Student: What surface does this 64-residue minibinder cover on its target, a peptidylprolyl isomerase from Oomycota?

Target sequence: MAPPHSPEAEHIELETTKPGDGTNFPKDGDTVRVHYIGKLADGTLFDSSRERGRTFEFLARVGAGQVIRGWDDGIKRMSKGQIARLALPPSFAYGEHGYPPIIPQHATLYFEIELLTYYTPPPRN

Starting binder: MSYEERNAKEAKLSEKAWEIVKSLMGKKSKKEIEKTITKFFNENGASEFYQYIFMKYLRKVLAQ

Tutor: It covers a hydrophobic patch around target V67, I68 and W71, a loop carrying Y99, P100, P101 and I102, and a polar edge near D47 and E51, mostly using its first and third helices. Every structure and outcome here is a model's prediction, with nothing measured. Each trial changes the template, meaning the best binder so far.

Student: Binder E10, in helix 1, rests against target Y99. Verdict on E10F?

Tutor: Highly detrimental, by prediction. F10 hardly reaches Y99, and binder Y50 loses its packing against that ring too. The bulky phenylalanine may disturb the fit around this loop.

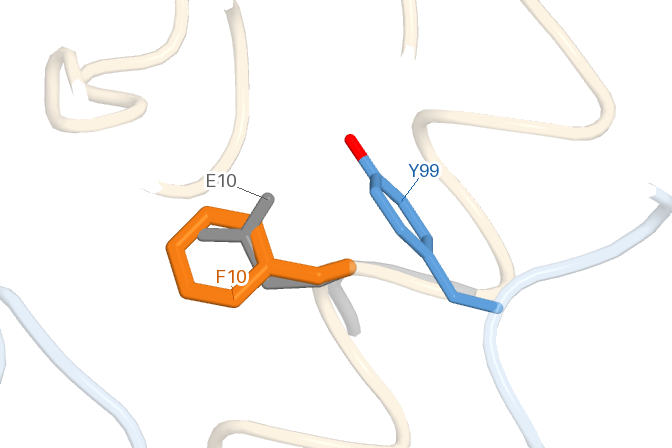
E10F beside target Y99, with the old side chain gray, the new one orange and the target blue. The close-ups each come from a single predicted structure, whose polar contacts are dashed; the text goes by what most predictions agree on, which may be fewer bonds.

Student: Binder N7 hydrogen-bonds to the backbone of target A93 and touches Y94. Any binding penalty from N7L?

Tutor: Yes, a large predicted penalty. Leucine keeps the Y94 contact but cannot make the hydrogen bond. The two side chains are similar in size, so the polar amide is probably what matters.

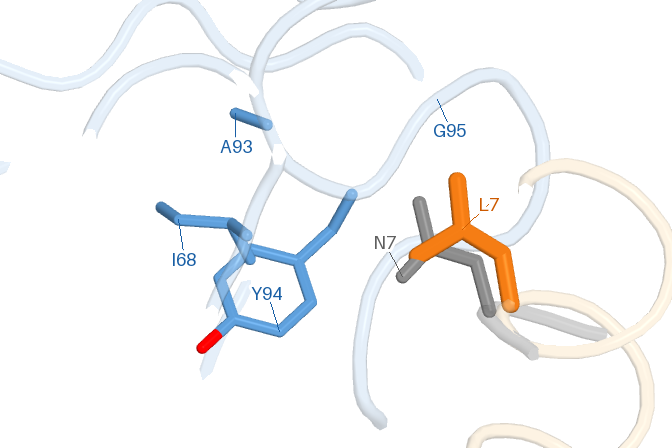
N7L with target I68, A93, Y94 and G95.

Student: Binder Y3 lies against target I68 and R69 and hydrogen-bonds to D72. If Y3W were made, would binding suffer?

Tutor: Yes, predicted binding would suffer badly. Tryptophan still meets I68 and R69, but the bond to D72 disappears. A larger ring apparently cannot replace a hydroxyl paired with a carboxylate.

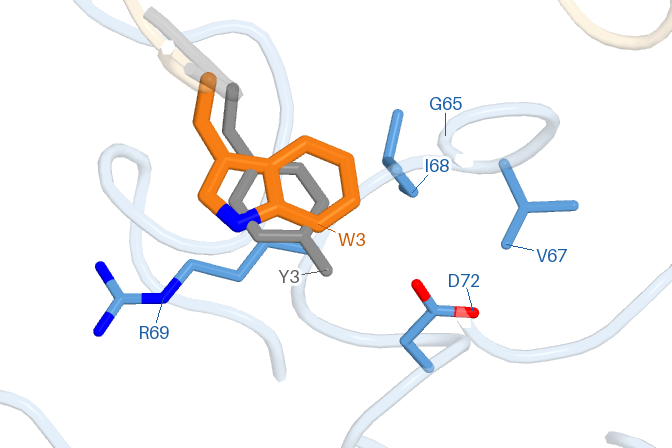
Y3W with target I68, R69 and D72.

Student: Binder E15 touches target P100, while binder Y57, in helix 3, touches target P101 and I102. Is binding impaired by E15I with Y57F?

Tutor: Not at all; it's predicted to be enhanced, and both enter the template. They keep their partners, and binder K56 gains a salt bridge to target E51. Less polar side chains plausibly suit this proline-rich loop, though neither change can be credited alone.

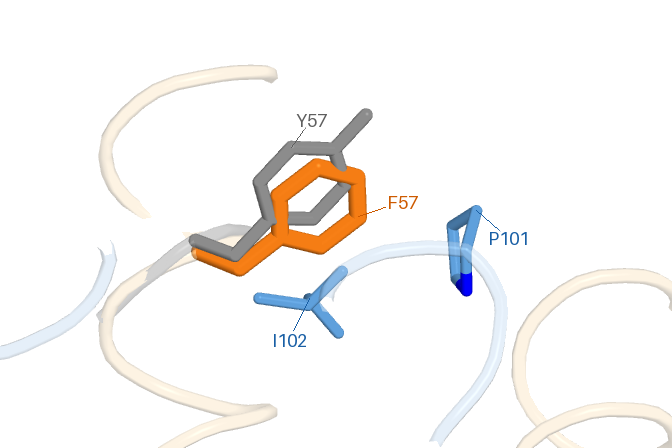
Y57F with target P101 and I102.

Student: Binder S14 sits against target Y99 and hydrogen-bonds to the P100 backbone. Would S14F give a stronger or weaker binder?

Tutor: Much weaker, as modelled. The binder has no reliable placement, so new contacts can't be described. Phenylalanine removes the hydroxyl and probably needs more room than the loop leaves.

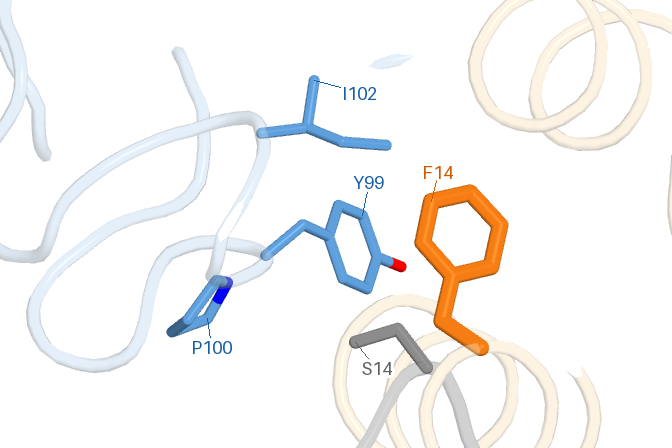
S14F with target Y99, P100 and I102.

Student: Binder E4 only grazes target R69. Verdict on E4D?

Tutor: Neutral in the prediction, so the template keeps E4. Aspartate makes no lasting target contact, and there was probably little to lose.

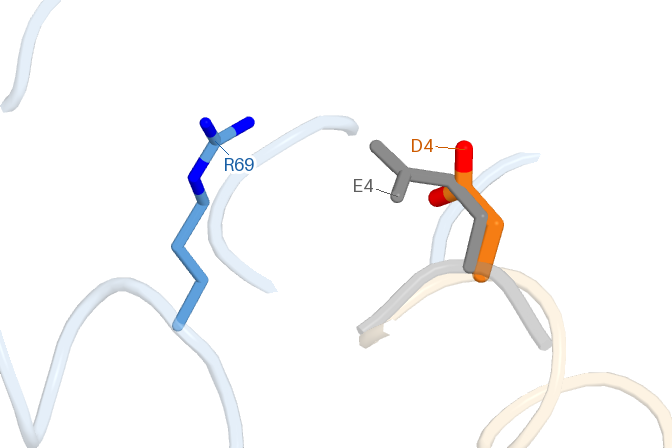
E4D near target R69.

Student: Binder K16 has no steady partner on the target, while binder F49, in helix 3, nestles against target F58, V67, I68 and W71. Any penalty from K16E with F49M?

Tutor: Yes, a penalty in predicted binding. E16 stays clear of the target. M49 keeps those partners, adding target F111 and a backbone-to-backbone hydrogen bond with Q66. A flexible chain may fill the patch less well than a ring, but the charge reversal at binder position 16 could also be responsible.

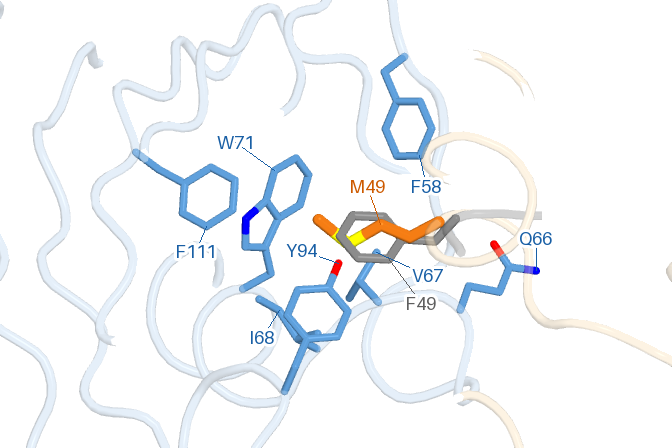
F49M with target F58, V67, I68, W71 and F111.

Student: Binder I53 contacts target D47, Y99 and I102. If I53V were made, would binding suffer?

Tutor: No, predicted binding would actually improve, and V53 joins the template. Valine touches the same residues, so the contacts don't explain the gain. Perhaps the smaller side chain fits more easily.

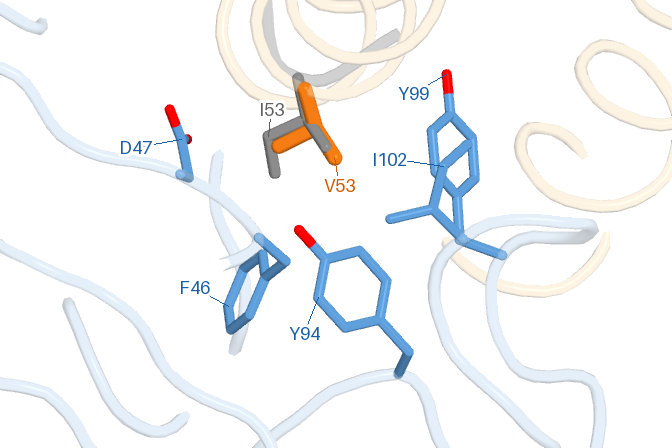
I53V with target F46, D47, Y99 and I102.

Student: Binder Y50 lies against target V67, Y94 and Y99, and its backbone hydrogen-bonds to Y99. Is binding impaired by Y50T?

Tutor: Yes, severely in the prediction, which gives no dependable bound arrangement. Short, branched threonine probably cannot span the space between the target's tyrosines.

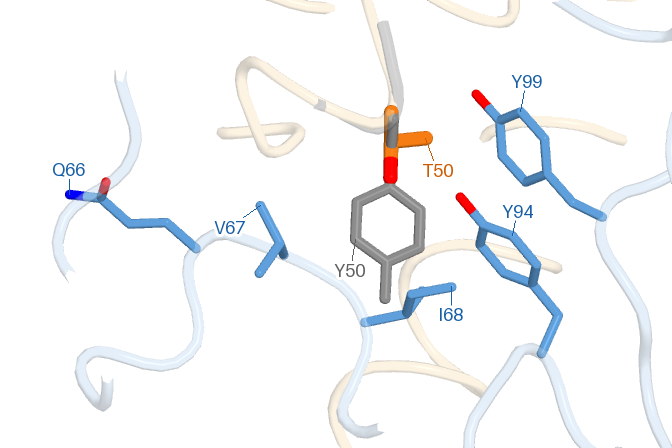
Y50T with target V67, Y94 and Y99.

Student: In the present template, binder E4 makes no consistent target contact. Would E4D now give a stronger or weaker binder?

Tutor: Neither; predicted binding is comparable, and E4 stays. D4 also finds no partner, which likely explains why shortening the acid matters so little.

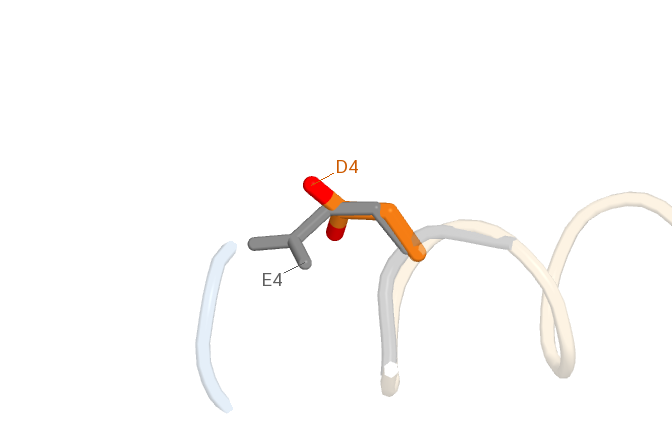
E4D, with no target residue near enough to be drawn.

Student: Back to binder Y50, set against target V67, Y94 and Y99. Verdict on Y50F?

Tutor: Strongly detrimental, as computed. F50 retains its packing and backbone hydrogen bond with Y99 but loses V67 and Y94. Only the hydroxyl is removed, so it may help seat the ring, although no hydrogen bond from it to the target is evident.

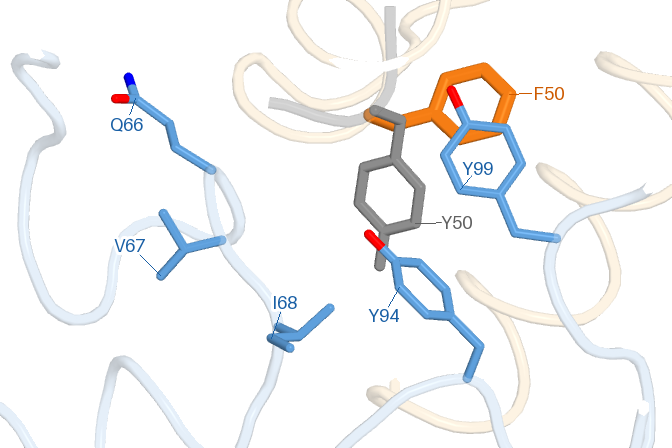
Y50F with target V67, Y94 and Y99.

Student: Binder Y52, in helix 3, touches target D47. Any binding penalty from Y52N?

Tutor: None; it's a predicted bonus, and N52 is carried forward. It lies against target R52, while binder E48 gains contact with target F56, and binder K56 with target F46. A small polar amide may suit this charged edge and let its neighbours settle closer.

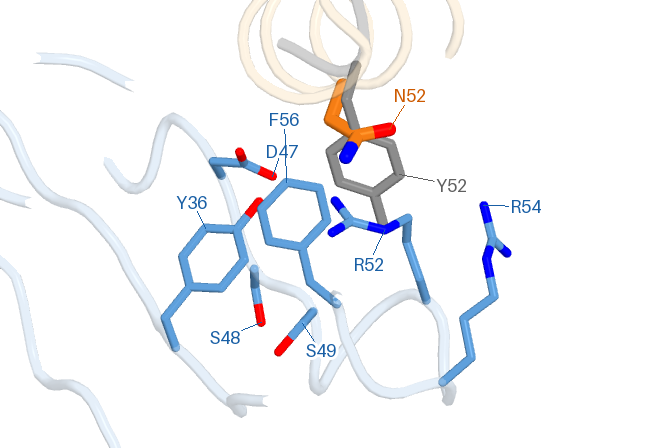
Y52N with target D47, R52 and F56.

Student: Binder N7 bonds to the target A93 backbone and touches Y94, and binder F49 now meets target F56, V67, I68 and W71. Would binding suffer with N7F plus F49V?

Tutor: Yes, predicted binding would suffer greatly. F7 touches A93 and Y94 without the hydrogen bond, and V49 reaches only V67. Both the missing bond, as with N7L, and the underfilled patch could contribute, but this trial cannot separate them.

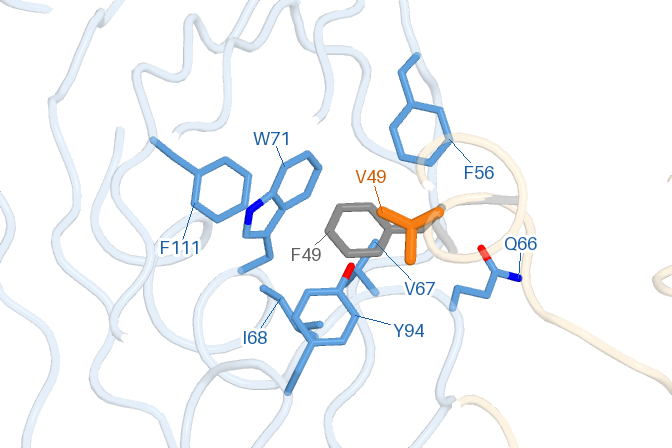
F49V with target F56, V67, I68 and W71.

Student: Binder K56 runs along target L45, F46 and D47 and forms a salt bridge with E51. Is binding impaired by K56F?

Tutor: No, it's predicted to be preserved, and the template retains K56. The ring touches those same residues plus target S48. Extra packing may offset the lost salt bridge.

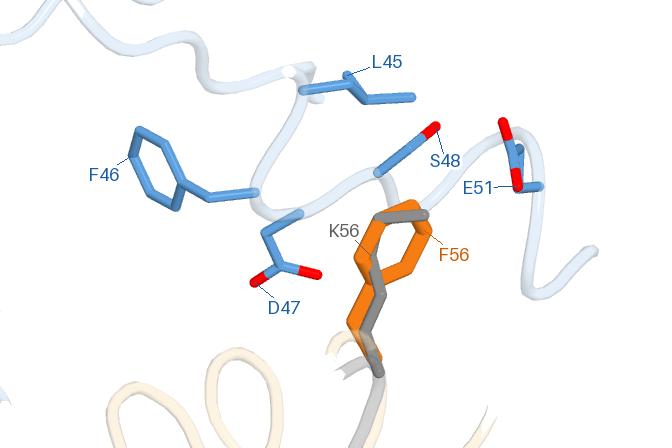
K56F with target L45, F46, D47, S48 and E51.

Student: Binder Y50 now contacts target Y94 and Y99, with its backbone bonded to Y99. Stronger or weaker with Y50L?

Tutor: Weaker, by prediction. Leucine keeps those interactions, though binder S47 loses its hold on target Q66. Tyrosine's full shape may position the surrounding interface better. The contacts don't settle why leucine costs less than phenylalanine, and the templates differ.

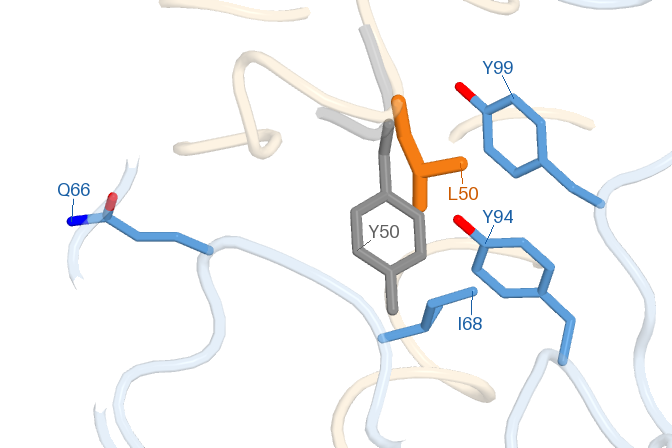
Y50L with target Q66, I68, Y94 and Y99.

Student: Binder E48, early in helix 3, leans on target F56. Verdict on E48A?

Tutor: Neutral, as modelled, so E48 remains. Alanine scarcely brushes that ring, suggesting the contact contributes little.

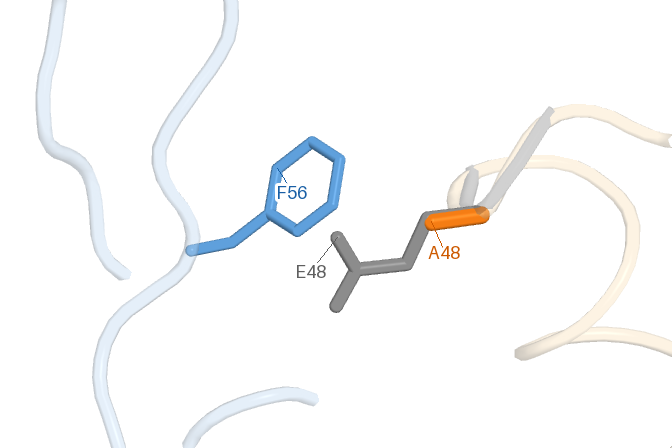
E48A beside target F56.

Student: Which design is best overall?

Tutor: The one carrying E15I, Y52N, I53V and Y57F, which is predicted to bind far better than the start, with a confidently modelled interface.

Its sequence: MSYEERNAKEAKLSIKAWEIVKSLMGKKSKKEIEKTITKFFNENGASEFYQNVFMKFLRKVLAQ

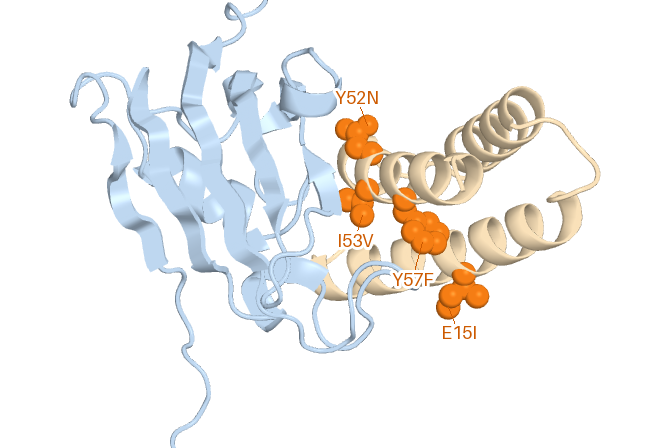
The whole final complex, with the target pale blue, the binder pale orange and side chains that differ from the start as orange spheres.

Student: What does this target want from a binder?

Tutor: In helix 1, the predictions favor well-placed hydrogen bonds: binder Y3 to target D72, and binder N7 and S14 to the target backbone at A93 and P100. They also favor keeping binder E10 beside target Y99.

In helix 3, they favor tyrosine at 50, against target Y94 and Y99, and phenylalanine at 49 on the hydrophobic patch, although the evidence for 49 comes only from paired changes. Smaller residues do better nearby, with asparagine at 52 and valine at 53. Nonpolar binder I15 and F57, taken together, suit the target's prolines. Binder positions 4, 48 and 56 tolerate the changes tried.

The predictions argue against replacing binder Y50, even with phenylalanine, and against trading the polar groups at binder positions 3, 7, 10 and 14 for hydrophobic bulk.